Target, a Thiorhodovibrio response regulator with CheY-like receiver and winged-helix DNA-binding domains (the sequence may cover only one domain): MHILIVDDDPLAAELSAAILQAAGYQTLVAEQALDALEQLEANPDLDVVVSDMHMPLMNGIEFFAEVRERGYPCRFILLTGDAPEELQTQQPGLDACLLKDFSLEHSLPRLVAELTASRHEA

Starting binder, a 122-residue nanobody: QVQLVESGGGLVQAGASLRLSCAASGSLALLRVGRMGWYRQAPGKQRELVAAIRLLGGKTNYADSVKGRFTISRDRAKNMVYLQMNSLKPEDTAVYYCNFSLSYGGSSVDSWGQGTQVTVSS

Backbone model:
């Protein structure tokens, strides 16, 4: 299973990748939404997308809408510096919205495990 | 959370060389993207930056007083940062501290070692 990280800030992208890799996940990085869409098309085993909210040209919510319009069923987690609960309420189709801070070292891998566990065929 | 342990300090004659080591441990994710460096504090003076290295990309920065004499380097596999100090002068006498710092999402982390004494006699 691979996780796609979408963030135009290289430090933030590498931190998200390092957090998930330390938890045993494989990661791919896209620096913009259009590159991320190309990677989703090329990699059918991308089950989880972790996207920053604030990106140039296509922000995280616009990117989420495009991912769903194209029919990709991946889990979609939005990272924001501001008011994740309000964003989740405004965008109920998001699988989750997390605050972009140092708590991600623990919250992000825990959330990914929870979201991918719910895909089990029992 | 990052823990730092310095070593390699001592008493040397002016003109000699000394190599300081800083072993970092704790969060592997933070250690991928942080900034590590050396600060020093002589008696009666403020702590000052000596040299720093960004762990993502390896960009270095030096105080003017040590350029050409000191070299900061790293071993990514061992999470070690080194300060090679050549052509030591009595004015380099200080306690040298290893530092880790990272800013992310409006928050910051600073971790410090206990310090190692460097004394340069004439």
């Amino acid at each position: 299973m691979h996780i796609l990280i979408v963030d135009d800030d290289p430090l933030a992208a590498e931190l998200s990748a390092a957090i998930l890799q330390a938890a045993g996940y494989q990661t791919l990085v896209a620096e913009q939404a259009l590159d991320a869409l190309e990677q989703l098309e090329a990699n059918p085993d991308l089950d989880v997308v972790v996207s920053d909210m604030h990106m140039p040209l296509m922000n995280g919510i616009e990117f989420f809408a495009e991912v769903r319009e194209r029919g990709y069923p991946c889990r979609f987690i939005l990272l924001t510096g501001d008011a994740p609960e309000e964003l989740q309420t405004q965008q109920p189709g998001l699988d989750a919205c997390l605050l972009k801070d140092f708590s991600l070292e623990h919250s992000l891998p825990r959330l990914v495990a929870e979201l991918t566990a719910s895909r089990h065929e029992a | 959370q990052v823990q730092l342990v310095e070593s390699g300090g001592g008493l040397v004659q002016a003109g000699a060389s000394l190599r300081l080591s800083c072993a970092a441990s704790g969060s592997l994710a933070l250690l991928r993207v942080g900034r590590m460096g050396w600060y020093r504090q002589a008696p009666g003076k403020q702590r000052e930056l000596v040299a720093a290295i960004r762990l993502l990309g390896g960009k270095t920065n030096y105080a003017d007083s040590v350029k050409g004499r000191f070299t900061i380097s790293r071993d990514r596999a061992k999470n070690m940062v080194y300060l090679q100090m050549n052509s030591l002068k009595p004015e380099d006498t200080a306690v040298y501290y290893c530092n880790f710092s990272l800013s992310y999402g409006g928050s910051s982390v600073d971790s410090w070692g206990q310090g190692t004494q460097v004394t340069v006699s004439s």

The target site comprised a helical stretch from Pro10 to Gln21 and a loop and helix spanning Lys100 to Glu105. It offered nonpolar side chains, including Leu11, Leu15 and Phe102, alongside the acidic Glu14 and Glu105. Numbering is sequential along each chain, without an antibody scheme, and every substitution was in the binder. All structures and effects on binding were computed, and none was measured in a laboratory.

Candidate 1 combined Ala29→Trp in CDR1 with Ser107→Met in CDR3. The alanine had rested against target Ala18 and Ile19, and the serine against target Phe102. The pair came out far behind the starting baseline in the prediction. No reliable complex emerged, possibly because tryptophan was too bulky for the space beside the helix.

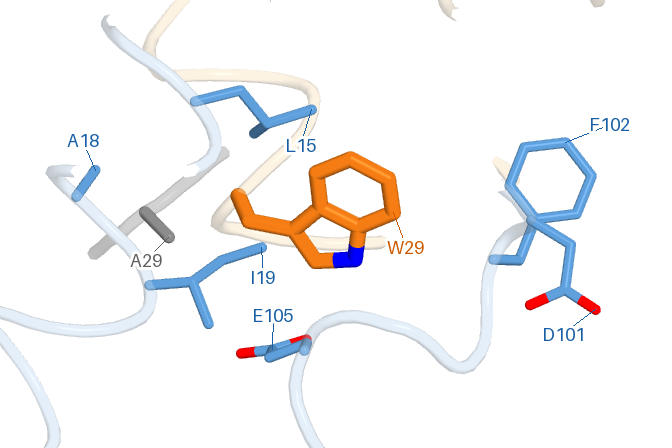
Ala29→Trp near target Ala18 and Ile19, with the old side chain gray, the new one orange and target residues blue. The close-ups each come from a single predicted structure, whose polar contacts are dashed; a bond that most other predictions lack is treated as absent in the text.

Candidate 2 carried Leu56→His in CDR2, beside target Glu14, and Tyr104→Met in CDR3, where the ring had touched target Ala12, Leu15, Lys100, Asp101, Phe102 and Leu104. It was a much poorer predicted binder and could not be placed with confidence. Losing a ring that bridged both parts of the site was a plausible cause, although histidine may have contributed.

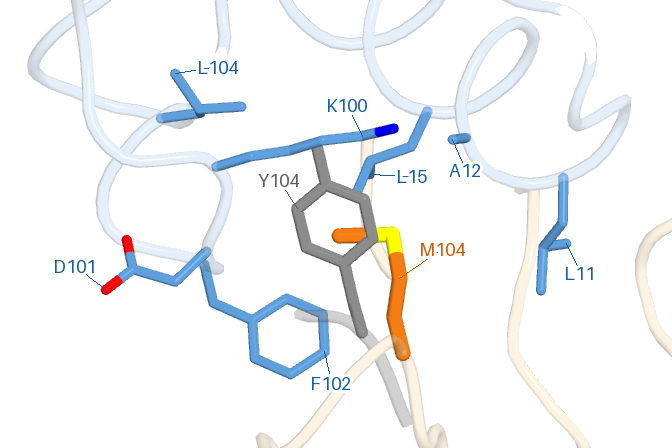
Tyr104→Met among target Ala12, Leu15, Lys100 and Phe102.

Candidate 3 introduced Leu30→Phe in CDR1 and Val109→Ile in CDR3, both at positions contacting target Phe102. Together they were expected to enhance affinity, and this became the baseline. Phe30 kept that contact and also reached target Leu15 and Glu105, while Ile109 stayed against Phe102. The larger side chains probably covered the nonpolar patch more fully.

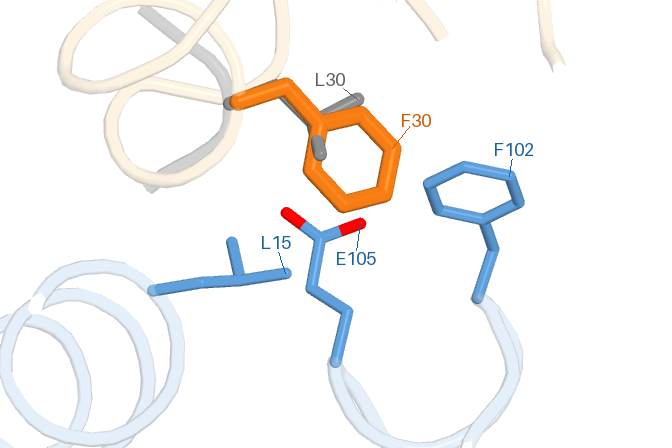
Leu30→Phe beside target Leu15, Phe102 and Glu105.

Candidate 4 paired Arg54→Ser, at a CDR2 position without lasting target contact, with Ser108→Arg, at a CDR3 position grazing target Phe102. Predicted binding was essentially unchanged, and neither was retained. The contacts also stayed as they were, consistent with peripheral positions.

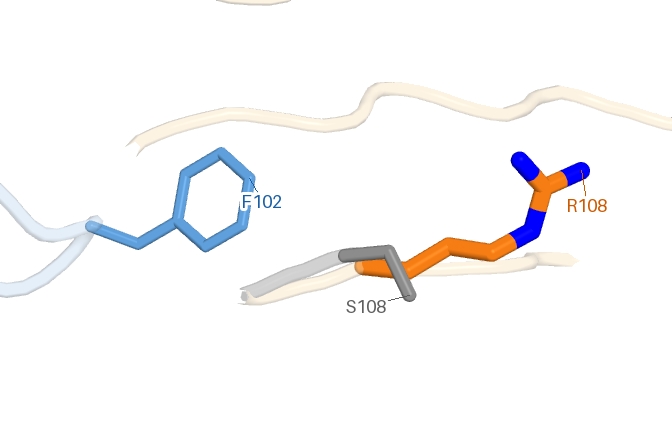
Ser108→Arg near target Phe102.

In candidate 5, Ser27→Arg replaced a CDR1 hydrogen-bond partner of target Glu105, and Ala29→Asn replaced the methyl group against target Ala18 and Ile19. These were expected to reduce affinity sharply. The binding geometry became uncertain, suggesting that this close approach to the target suited small side chains.

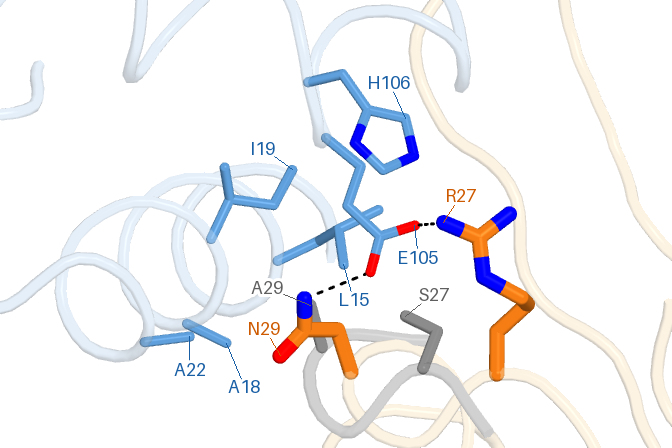
Ala29→Asn and Ser27→Arg near target Ala18, Ile19 and Glu105.

Candidate 6 revisited Arg54→Ser and Ser108→Arg, adding Arg35→Ile in CDR1 and Ser103→Asp in CDR3. Neither original arginine had engaged the target steadily; both original serines had brushed target Phe102, and Ser103 also target Leu11. The candidate came out ahead in the prediction, and all four substitutions entered the baseline. Their contacts were unchanged and did not explain the gain.

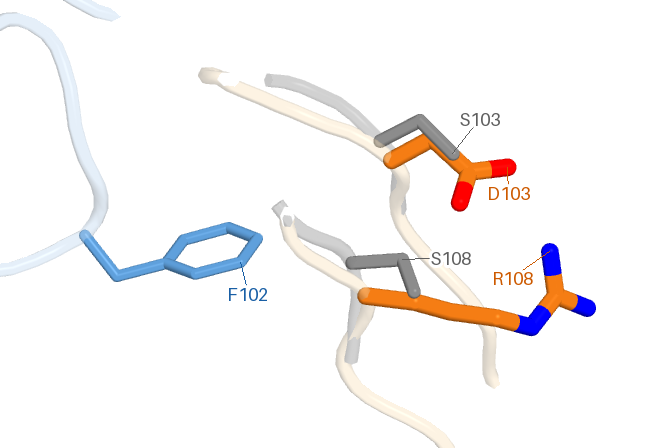
Ser103→Asp and Ser108→Arg near target Phe102.

Candidate 7 contained Phe30→Gly, Val33→Ser, Gly105→Ile and Ile109→Val. Phe30 and Ile109 had flanked target Phe102, Val33 in CDR1 had lain against target Glu14 and Leu15, and Gly105 in CDR3 had skimmed target Lys100. The set was expected to hurt binding severely and gave no dependable pose. Removing nonpolar bulk from several interface positions was the likely cause.

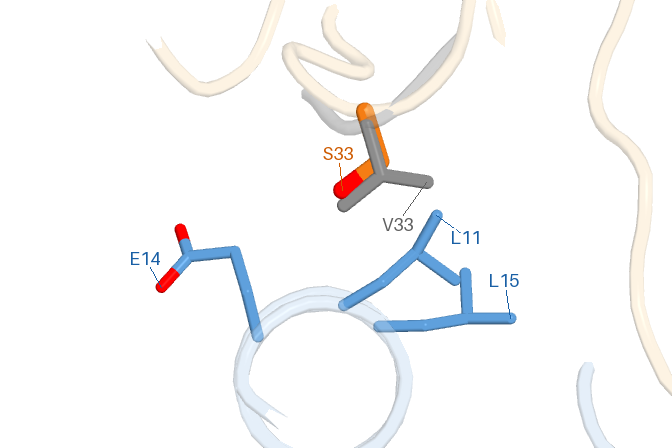
Val33→Ser, overlaid on the baseline pose, with target Leu11, Glu14 and Leu15.

Candidate 8 joined Asp103→Leu, at the fringe of target Leu11 and Phe102, to Tyr104→Arg, at the ring between target Leu15 and the Lys100 loop. It fell far behind in the prediction, with no credible placement. A flexible, charged arginine was probably ill suited to the partly nonpolar surroundings of the ring.

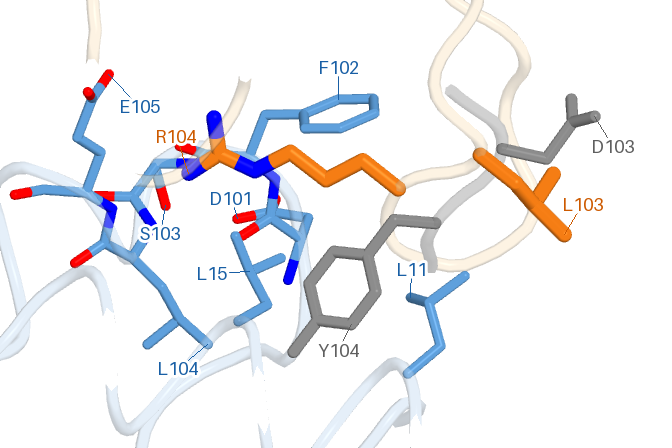
Tyr104→Arg and Asp103→Leu, overlaid on the baseline pose, with target Leu11, Leu15 and Phe102.

Candidate 9 carried Phe30→Arg and Ile109→Leu. Both old residues had touched target Phe102, and Phe30 also target Leu15 and Glu105. The result was a far poorer predicted binder whose orientation was unresolved. Arginine can pair with glutamate, but that prospect apparently did not make up for lost hydrophobic packing.

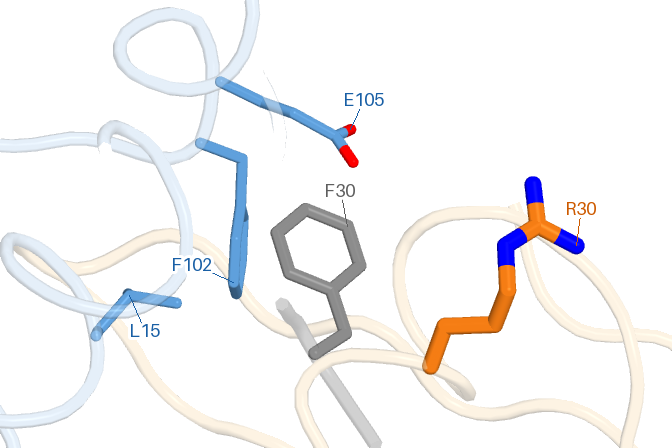
Phe30→Arg, overlaid on the baseline pose, with target Leu15, Phe102 and Glu105.

Candidate 10 altered CDR2 through Leu55→Gln and Gly57→Asn, where neither residue had held a steady target contact. The substitutions were expected to help and were carried forward. Neither new side chain engaged the target, but the intervening Leu56 gained contact with target Pro10, perhaps through a small adjustment of the loop.

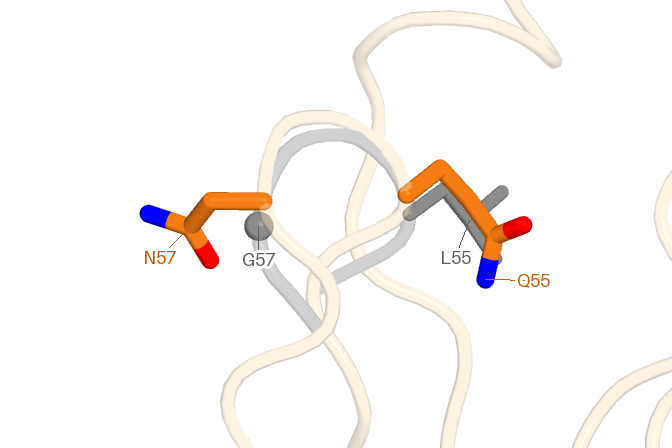
Leu55→Gln and Gly57→Asn, with no target residue close enough to draw.

Candidate 11 exchanged two aromatic residues, both touching target Leu15 and Phe102, through Phe30→Met and Tyr104→Leu. This was expected to reduce affinity greatly. Met30 retained only target Phe102, while Leu104 kept target Ala12, Asp101 and Phe102 but lost Leu15 and Lys100. Hydrophobicity alone seemed insufficient without the breadth of the rings.

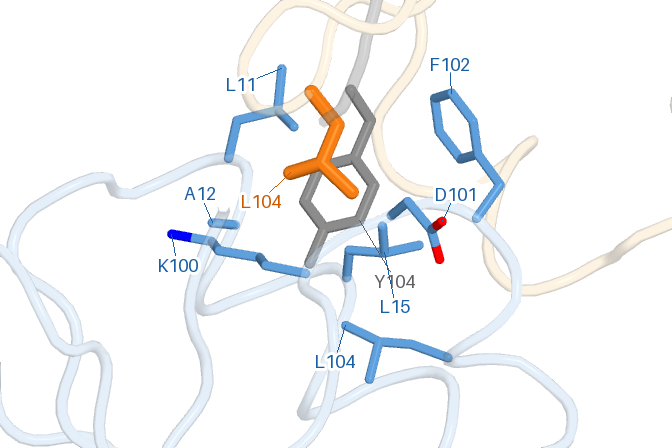
Tyr104→Leu among target Ala12, Leu15, Lys100, Asp101 and Phe102.

Candidate 12 combined Ser27→Val, Arg32→Val, Gly105→Leu and Ser107→Ile. Arg32 in CDR1 had formed a salt bridge with target Glu14, lain along Ala18 and hydrogen-bonded to Gln21; the others had met target Glu105, Lys100 (lightly) and Phe102, respectively. The prediction put it far behind, without a trustworthy complex. Aliphatic side chains could not supply the polar bonds of Ser27 and Arg32, which may explain the loss.

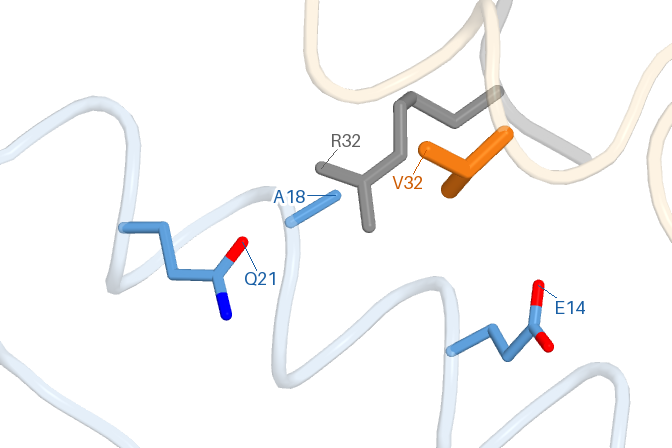
Arg32→Val facing target Glu14, Ala18 and Gln21.

Candidate 13 comprised Arg32→Lys, Leu102→Phe, Tyr104→Arg and Ser107→Asn. Besides the partner of target Glu14 and the bridging tyrosine, it replaced CDR3 residues lying against target Phe102, of which Leu102 also touched target Leu11. It was a much poorer predicted binder, and no convincing arrangement was found. Arginine at binder position 104 was again suspect, though its effect was not isolated.

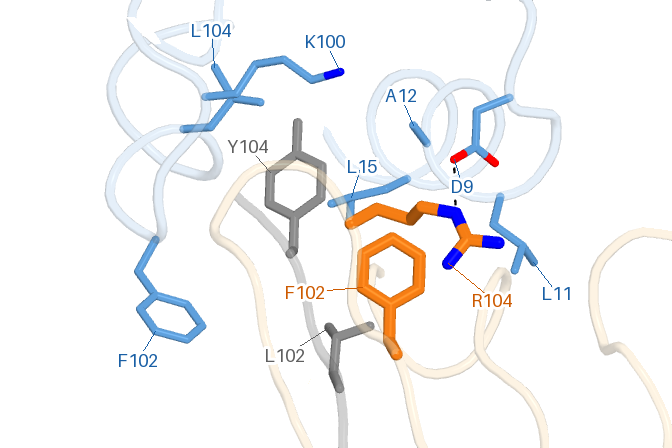
Tyr104→Arg and Leu102→Phe near target Leu11, Leu15 and Phe102.

Candidate 14 paired Arg32→Leu, opposite target Glu14, Ala18 and Gln21, with Ile109→Leu, against target Phe102. The pair was expected to hurt binding. Leu109 preserved its contact, whereas Leu32 only grazed target Glu14 and Ala18, pointing to the missing salt bridge and hydrogen bond as the likelier cause.

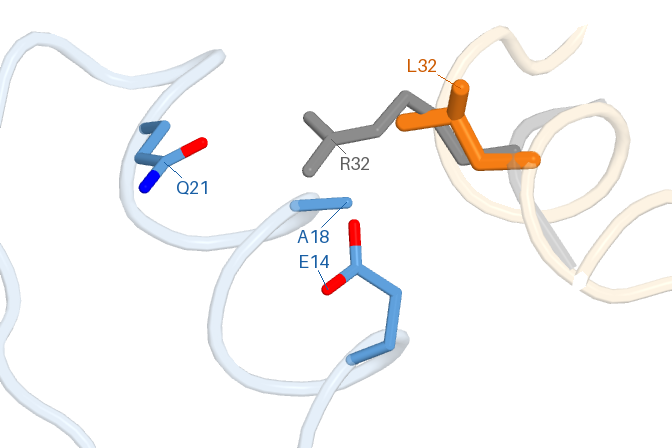
Arg32→Leu facing target Glu14, Ala18 and Gln21.

In candidate 15, Ile109→Leu, beside target Phe102, accompanied Gly105→Ala, at the edge of target Lys100. It came out level in the prediction, so the baseline stood. Ala105 settled against target Lys100 without evident benefit, and Leu109 kept its contact. This apparent tolerance of leucine further implicated the substitutions of Phe30 and Arg32 in candidates 9 and 14.

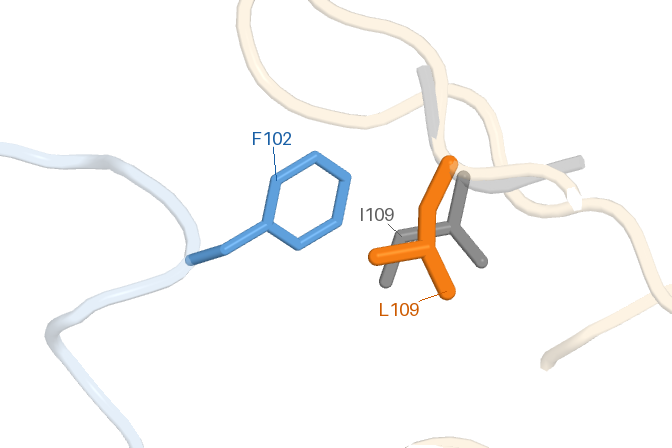
Ile109→Leu beside target Phe102.

Candidate 16 made the reversion Ile35→Arg together with Gln55→Met, both at positions lacking persistent target contact. No appreciable change in affinity was expected, and neither was adopted. The new residues also stayed off the target, suggesting that Ile35 and Gln55 were not essential to the earlier gains.

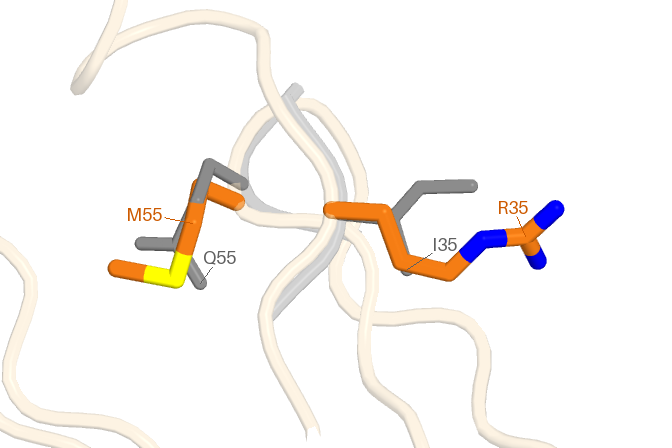
Ile35→Arg and Gln55→Met, with no target residue within drawing range.

Candidate 17 contained Ala29→Asp, Arg32→Asn, Val33→Ile and Ile109→Leu. The three CDR1 residues had lined the target helix from Leu11 to Gln21, and Ile109 had touched target Phe102. A large reduction in affinity was expected, and the binder could not be positioned reliably. Aspartate probably brought charge against target Ala18 and Ile19, while asparagine could not preserve the salt bridge.

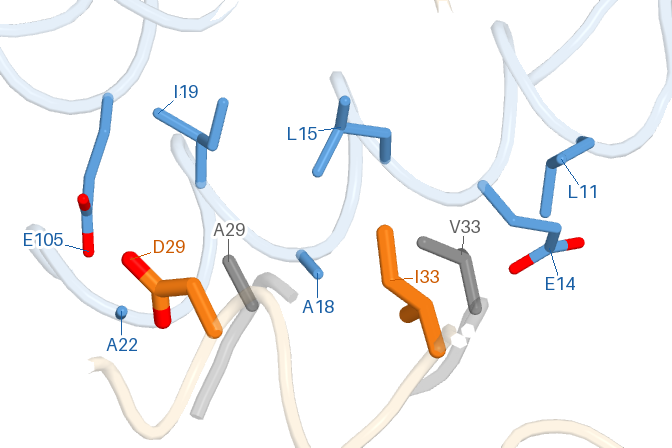
Val33→Ile and Ala29→Asp along target Leu11, Glu14, Leu15, Ala18 and Ile19.

Candidate 18 introduced Asp103→Asn and Gly105→Leu, where the old residues had lightly touched target Leu11 and Lys100, respectively. It was a poorer predicted binder. Asn103 remained marginal and Leu105 made fuller contact with target Lys100, so the contacts did not explain the decline. Lost charge or reduced loop flexibility may have mattered.

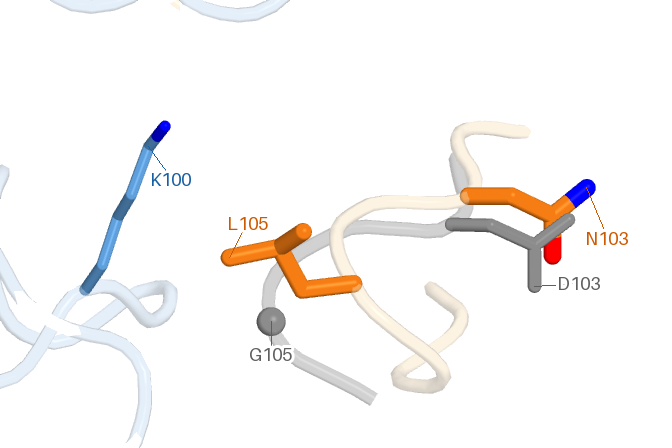
Gly105→Leu and Asp103→Asn near target Lys100.

Candidate 10 was the best design overall, a far better predicted binder than the start, with a confidently modelled interface. It carried Leu30→Phe, Arg35→Ile, Arg54→Ser, Leu55→Gln, Gly57→Asn, Ser103→Asp, Ser108→Arg and Val109→Ile.

Its sequence: QVQLVESGGGLVQAGASLRLSCAASGSLAFLRVGIMGWYRQAPGKQRELVAAISQLNGKTNYADSVKGRFTISRDRAKNMVYLQMNSLKPEDTAVYYCNFSLDYGGSRIDSWGQGTQVTVSS

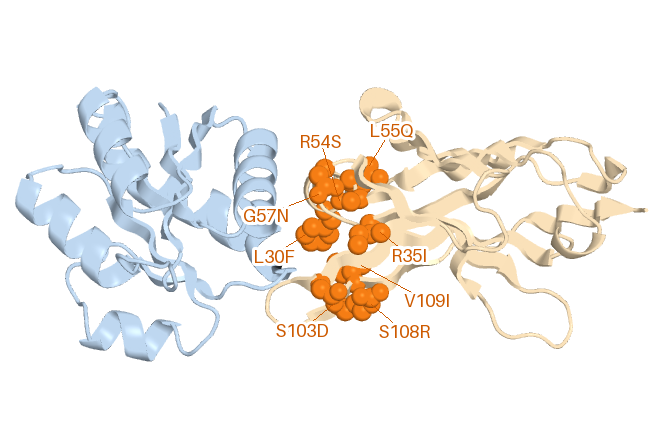
The final complex, with the target pale blue, the binder pale orange and side chains differing from the start as orange spheres.

Overall, the predictions favored aromatic rings at binder positions 30 and 104, each reaching target Leu15 and Phe102, supported by aliphatic residues at binder positions 33, 56, 102 and 109. They also favored Arg32 for its polar bonds to target Glu14 and Gln21, Ser27 opposite target Glu105, and small residues at binder positions 29, 105 and 107. Peripheral binder positions 35, 54, 55 and 108 appeared permissive. Because substitutions always came in groups, these individual preferences remained inferences. The changes to avoid were replacing the rings with charged or aliphatic side chains, removing the salt bridge, and putting bulk or charge where Ala29 met the target helix.